The target is the addiction module toxin RelE from Acidobacteriota, possibly a single domain of it, and the binder is a nanobody.

Target sequence: MRVVCPPNFVREALAQEGPVRDGLSKMLRIASDLSFADLLKHQGVHLEKLTGKTDPVTKKPLYSLRATRAARVIALVDGDTLVLLTVVSDHDKAYK

Starting nanobody: QVQLQESGGGLVQPGGSLRLSCAASGRISSDDAMSWFRQAPGKEREFVATAFGGGGGTFYADSVQGRFTVSRDNAKNTVYLQMNSLKPEDTAVYYCAIGDGGFYRSPPLYWGQGTQVTVSS

Structure prediction before any mutation:
Amino acid sequence: MRVVCPPNFVREALAQEGPVRDGLSKMLRIASDLSFADLLKHQGVHLEKLTGKTDPVTKKPLYSLRATRAARVIALVDGDTLVLLTVVSDHDKAYK
Amino acid sequence: QVQLQESGGGLVQPGGSLRLSCAASGRISSDDAMSWFRQAPGKEREFVATAFGGGGGTFYADSVQGRFTVSRDNAKNTVYLQMNSLKPEDTAVYYCAIGDGGFYRSPPLYWGQGTQVTVSS
């Protein structure tokens, strides 16, 4: 997919601890190399629509991708474009 | 502080076209997202389109996908909305907005006063 990293996401990603940054790097390579359909099938990245969750600005459905076992990335999807919004840990249950 | 000035609204027939412009002044980063929203009579304000900062591309509401094109000129701090194949349902006040580089948890910080678009036979 075409991966878009808005400046706020880049700042969040660079602020992460080493293992999470490594996981984000691997996730970015995989997402850049695969289609939407192939990402939905990829067990490591586990692209998944978040049922009942929408972005407050665009009102579009939210998706998650796994960076590590404990860290996820929240994203939007538009055609072949993946927009990365924020990094969330398992201890962060708010997507607002 | 940021000030936003929309222009280019007006009356147009169904199937017609308009181009909206929004000039931003003040403290603006090329990394900020520049977006369009609209509010029809009796409805809540809704998202239309965004041009991400840093060459991050564009993103559209489903209702305007394929008909509207958002673009920006960073040298002029201006965002444009090219509206083609206009329908009566596109009748609204169109607002320009600037956010601080992201959608999630970061609603637009600054809003323009709006420009009226009316699509009527």

The site spans target strands bearing R2, V4, L76, D78, T81, V83, L85 and T86, a loop running through D55, P56, V57, T58, K60 and L62, and the stretch from P6 to R11. All structures and all verdicts on binding are computed, not measured.

Numbering is sequential along each chain, with no antibody scheme applied. Residues belong to the nanobody unless marked as the target's. Each variant is built on, and compared with, the template: the best design so far.

## Variant 1: Y104F and R105S

This variant's engagement with the target likely fades. In CDR3, F104 keeps the tyrosine's contacts with target L85 and T86 and reaches the target's D55 loop. However, the short S105 loses arginine's hydrogen bond to the backbone of target K96, and framework D62 comes near the like-charged target D78. These polar costs may outweigh the added packing.

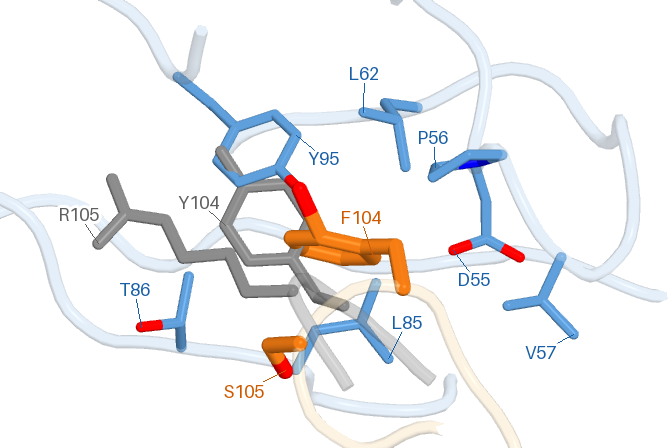
Y104F and R105S near target D55, P56, L85 and T86, with old side chains gray, new ones orange and target residues blue. Here and below, any dashes link polar atoms that lie close in one sampled model; the text follows the consensus of the predictions, so the two can differ.

## Variant 2: F52Y and Y104R

Predicted binding falls far below the template's. F52 in CDR2 rests against target V83, and Y104 against target L85 and T86. The variant cannot be placed reliably, but a hydroxyl and a positive charge may both be awkward on these largely nonpolar surfaces.

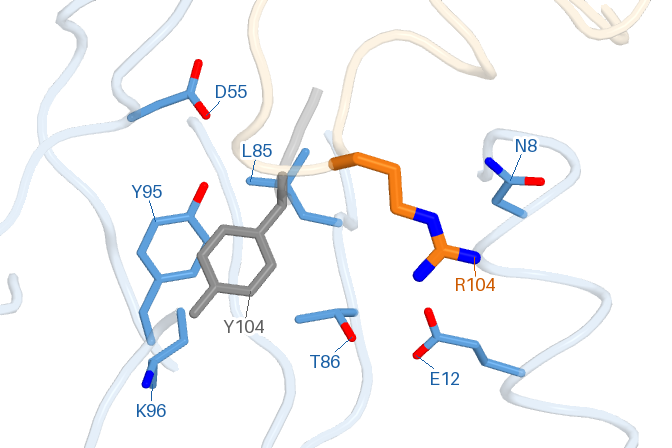
Y104R with target D55, L85, T86 and Y95.

## Variant 3: F103A and P107G

The computed outcome is a large loss. F103 covers target V57, while P107, also in CDR3, has no lasting contact. No dependable model of the complex emerges. Glycine may loosen the loop, an effect that cannot be separated from removal of the ring.

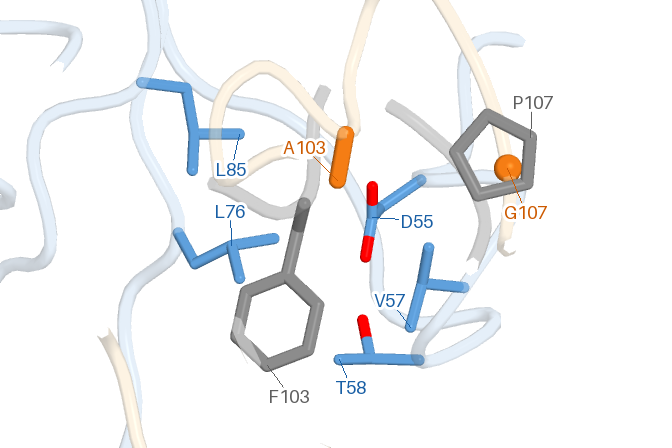
F103A and P107G with target V57, T58 and L76.

## Variant 4: F59N

Engagement likely fades sharply. F59 in CDR2 lies against target T58, K60, L76 and D78, bridging the loop and a strand. With asparagine the binding arrangement becomes uncertain, suggesting that a small amide cannot replace this broad hydrophobic ring.

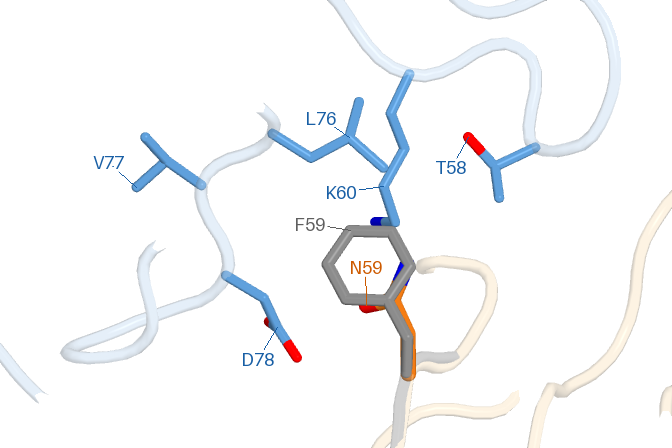
F59N, overlaid on the earlier design's pose, with target T58, K60, L76 and D78.

## Variant 5: F59Q and R105W

Modelled binding shows a heavy loss relative to the template, with no well-defined complex. Glutamine again removes the ring at 59, and tryptophan replaces the arginine that bonds to the target K96 backbone. Given F59N, the first mutation could suffice, so little is learned about the second.

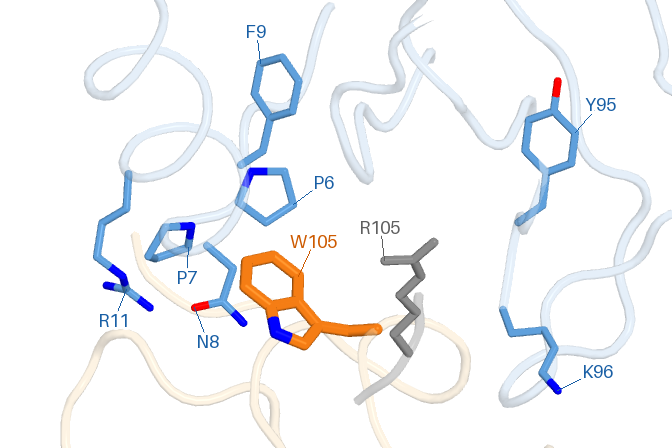
R105W, overlaid on the earlier design's pose, with target P7, N8, R11 and K96.

## Variant 6: D31Y and F52S

The predicted result is a steep decline. D31 in CDR1 only grazes target P7, whereas F52 covers target V83. Losing that hydrophobic cover is a plausible cause, although the variant's placement is unresolved and Y31 may also interfere.

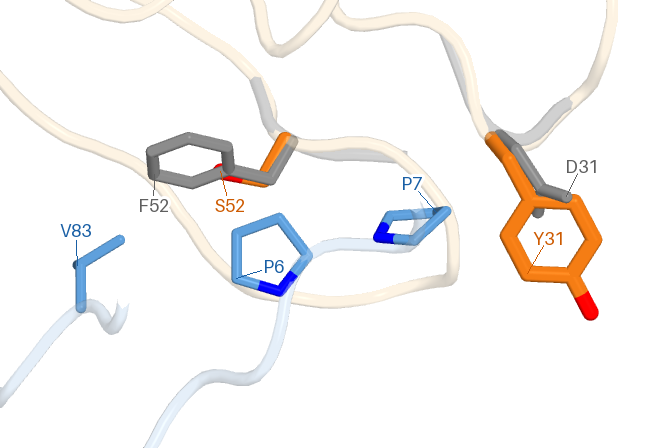
D31Y and F52S, overlaid on the earlier design's pose, with target P6, P7 and V83.

## Variant 7: G57Q and F103S

Engagement likely weakens greatly. G57 in CDR2 skims target R2, and glutamine adds bulk there, while serine removes the ring beside target V57. Without a trustworthy structure, neither mutation can be singled out.

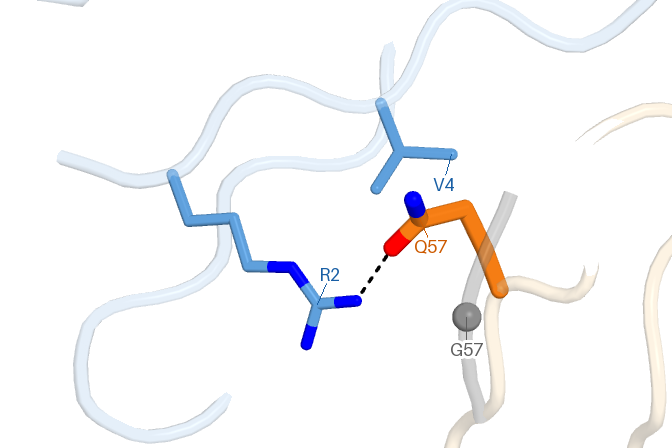
G57Q with target R2 and V4.

## Variant 8: F103Q

Binding is predicted to drop relative to the template. Glutamine replaces the ring against target V57 with a flexible, neutral amide. Lost packing may contribute, but the model is too uncertain to show what the new side chain does.

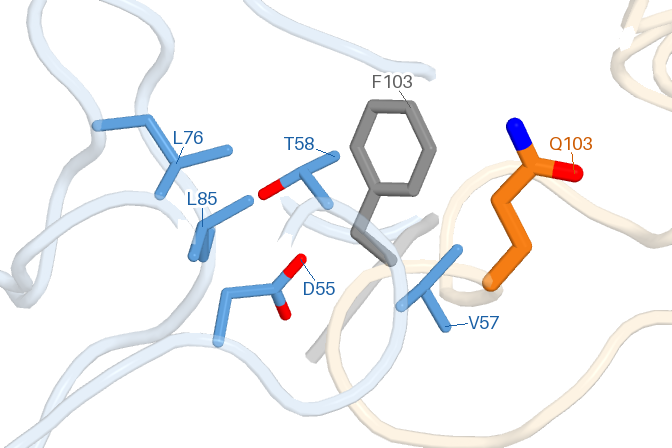
F103Q with target D55, V57 and T58.

## Variant 9: F103L

The computed outcome is a loss. Leucine keeps a hydrophobic group where phenylalanine meets target V57, yet no reliable arrangement results. Nonpolar character alone appears insufficient here, and the starting design remains the template.

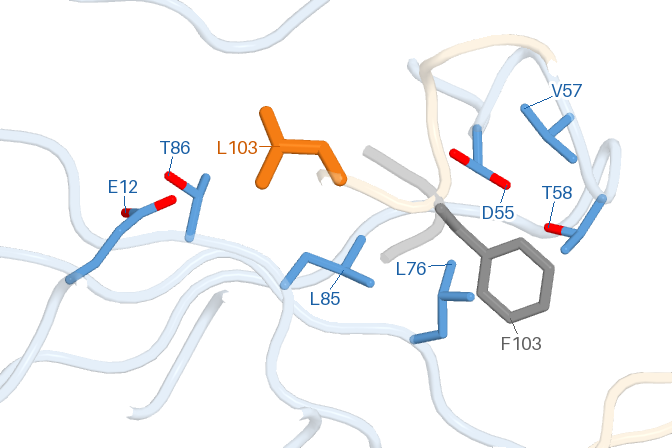
F103L with target V57, T58, L76 and L85.

## Variant 10: D32Y and G57A

Engagement likely intensifies. D32 in CDR1 has no stable partner, but Y32 settles against target P7, a favorable pairing of aromatic and proline rings. Position 57 moves from the edge of target R2 to light contact with target V4 and T81.

Elsewhere, D100 gains a backbone-to-backbone hydrogen bond with target N8 and Y104 reaches target P56, while F59 loses touch with target T58. Both mutations enter the template, with their separate contributions unknown.

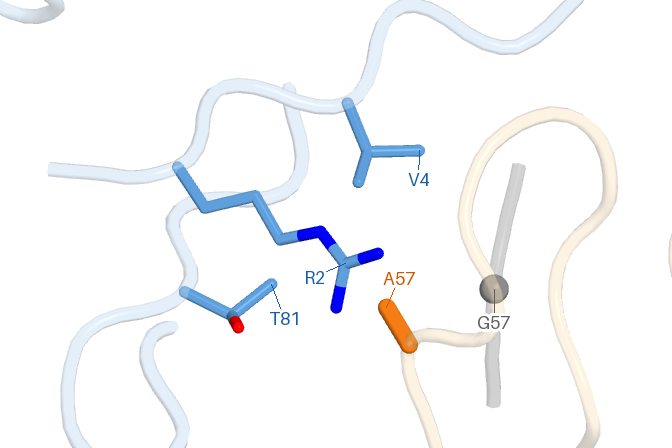
G57A with target R2, V4 and T81.

## Variant 11: G56R and F103Y

Predicted binding shows a gain over the template. G56 in CDR2 hardly reaches target R2, whereas R56 lies against it, so side-chain packing may offset the like charges. Y103 preserves the contact with target V57.

Within CDR2, F52 gains target L76 and T58 forms a backbone hydrogen bond to target D78, while G55 gives up its backbone bond to target R2. Both mutations are carried forward.

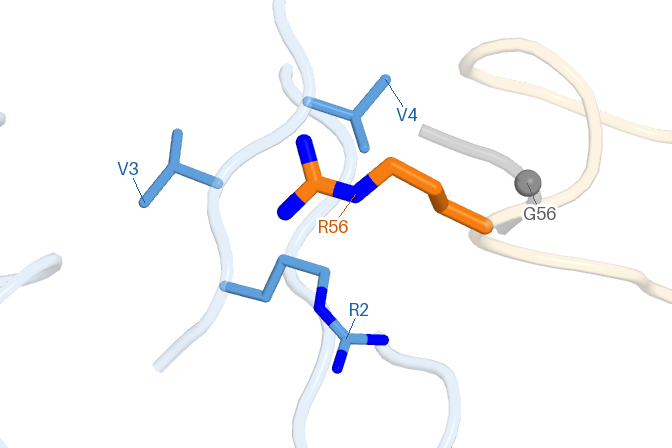
G56R with target R2, V3 and V4.

## Variant 12: F59Y and Y104K

The modelled outcome is a large loss, with no settled binding geometry. F59 now sits among target K60, L76, V77, D78 and V83, where a hydroxyl may not fit. Y104 makes a backbone hydrogen bond to target D55 and lies against target P56, L62, L85 and T86, a surface probably ill suited to lysine. Either mutation could be responsible.

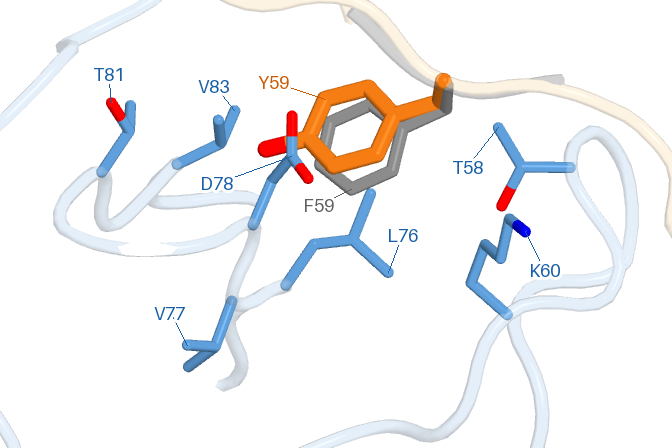
F59Y with target K60, L76, V77, D78 and V83.

## Variant 13: A57G and Y104F

Engagement likely falls steeply. Removing the methyl at 57 trades packing against target T81 for a glancing contact with target R2. F104 occupies much the same patch as tyrosine, but the backbone hydrogen bond to target D55 disappears.

D31 and Y32 also leave target P7, and F52 exchanges target L76 for V4. Although framework Y60 gains a backbone bond to target D78, these small deletions together seem to unsettle the wider interface.

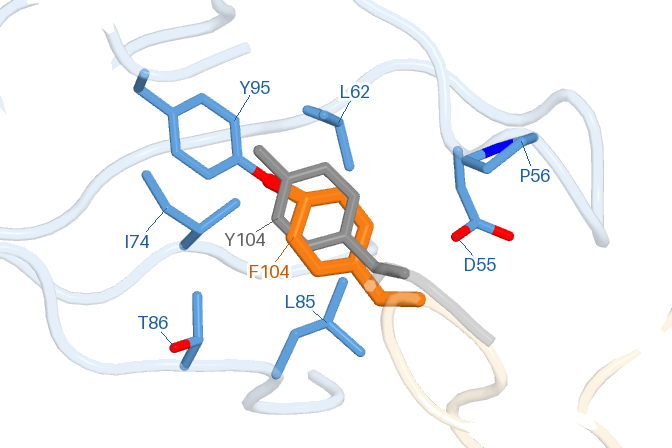
Y104F with target D55, P56, L62, L85 and T86.

## Variant 14: Y103E

Binding is predicted to improve on the template. Glutamate only brushes target V57, which tyrosine covered, and F52 gains contact with target P6. No salt bridge appears for E103, so the contacts do not readily explain the gain. A ring at 103 is apparently dispensable in this template, even though glutamine and leucine fared poorly in the starting one. E103 is retained.

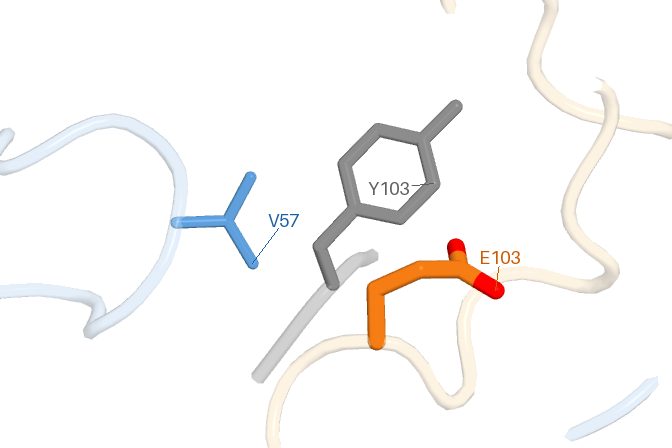
Y103E with target V57.

## Variant 15: R56A and P108F

The computed result is a severe loss. R56 lies along target R2 and V4 and makes a backbone hydrogen bond to target T81, and A56 keeps none of this. Position 108 in CDR3 has no persistent contact as either residue.

The nanobody shifts, separating F52 from target L76, F59 from target K60 and D100 from target N8. Loss of the anchor at 56 may be the cause, but replacing proline could also reshape CDR3.

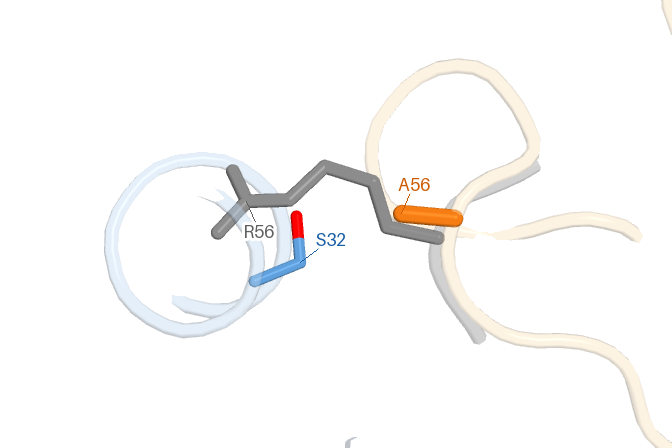
R56A, with the old binder overlaid on the new pose, and target S32.

## Variant 16: E103F and P108F

Engagement likely declines. F103 covers target V57 and T58 where glutamate made only slight contact, and S106 gains a hydrogen bond to target N8. F108 again finds no steady partner. The added contacts do not explain the loss, which could reflect removal of either the glutamate or the proline.

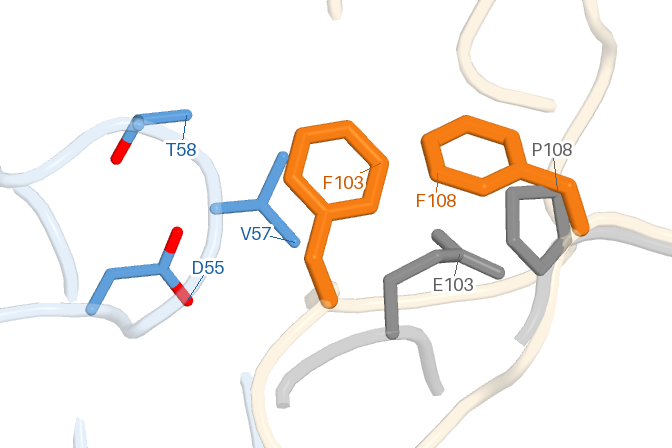
E103F and P108F with target D55, V57 and T58.

## Variant 17: Y104N and R105I

Predicted binding ends far below the template's, and the complex is poorly defined. Y104 now nestles among target P56, L62, I74 and T86, while R105 hydrogen-bonds to target T86. Asparagine is probably too small and polar for that patch, and isoleucine's side chain cannot donate a hydrogen bond.

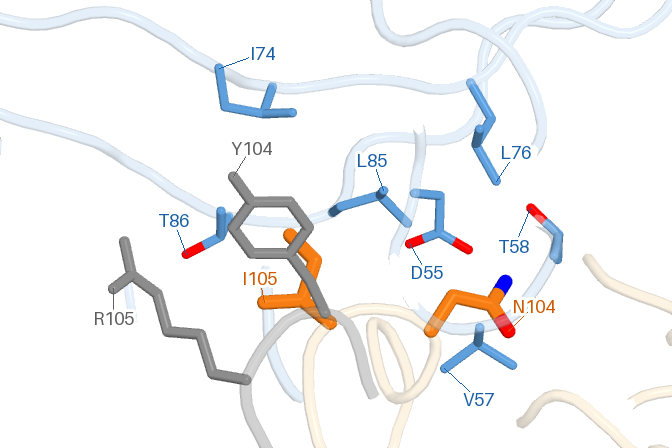
Y104N and R105I, overlaid on the earlier design's pose, with target D55, I74, L85 and T86.

## Variant 18: R56Q

The modelled outcome is essentially no change. Glutamine preserves the packing against target R2 and V4 and the backbone bond to target T81, and adds a hydrogen bond to target R2. Reach therefore seems to matter more than positive charge. The template keeps R56.

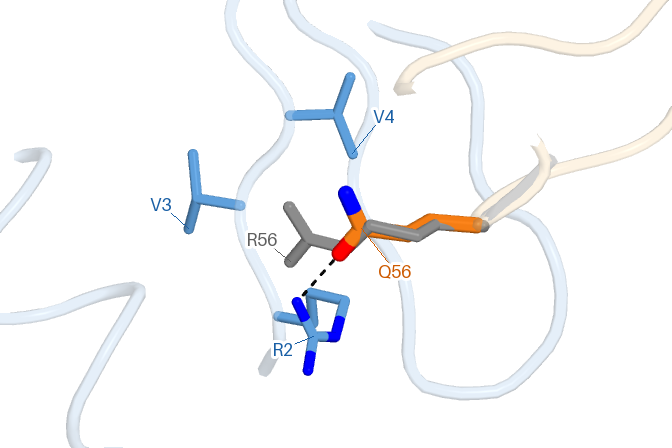
R56Q with target R2, V3 and V4.

## The resulting design

The best design is variant 14, which differs from the start by D32Y, G56R, G57A and F103E. It is predicted to bind far better than the starting nanobody, and its interface is modelled with confidence.

Final sequence: QVQLQESGGGLVQPGGSLRLSCAASGRISSDYAMSWFRQAPGKEREFVATAFGGGRATFYADSVQGRFTVSRDNAKNTVYLQMNSLKPEDTAVYYCAIGDGGEYRSPPLYWGQGTQVTVSS

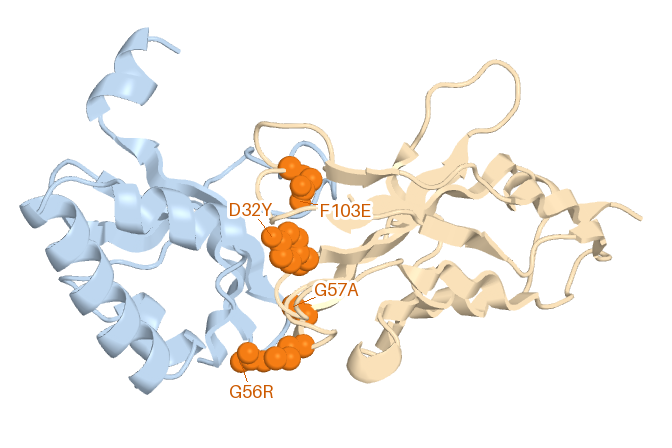
The whole final complex, with the target pale blue, the binder pale orange and side chains that differ from the start as orange spheres.

## What the target wants

The predictions favor an aromatic core on the target's strands and adjoining loop. F59 spans target T58, K60, L76, V77, D78 and V83, and F52 covers target P6, L76, V83 and L85. Y104 fills the patch around target P56, L62, I74 and T86, while framework F37 and F47 meet target V57. Every variant altering 52, 59 or 104 fares worse, although only F59N is tested alone.

Around that core, the models favor a long side chain at 56, arginine or glutamine, against target R2 and V4. They also favor alanine at 57 beside target T81, together with tyrosine at 32 against target P7. Glutamate is preferred to tyrosine at 103, for reasons that remain unclear.

The modelled polar anchors are salt bridges from D62 to target K60 and from D100 to target R11, the R105 hydrogen bond to target T86, and backbone bonds from T58, Y60 and D100 to target D78, K60 and N8, respectively.

The predictions argue against small or polar replacements for the core rings, and against assuming that adding or removing a ring hydroxyl is harmless. Shortening 56 to alanine or replacing R105, P107 or P108 also looks risky, although each is seen only alongside another mutation.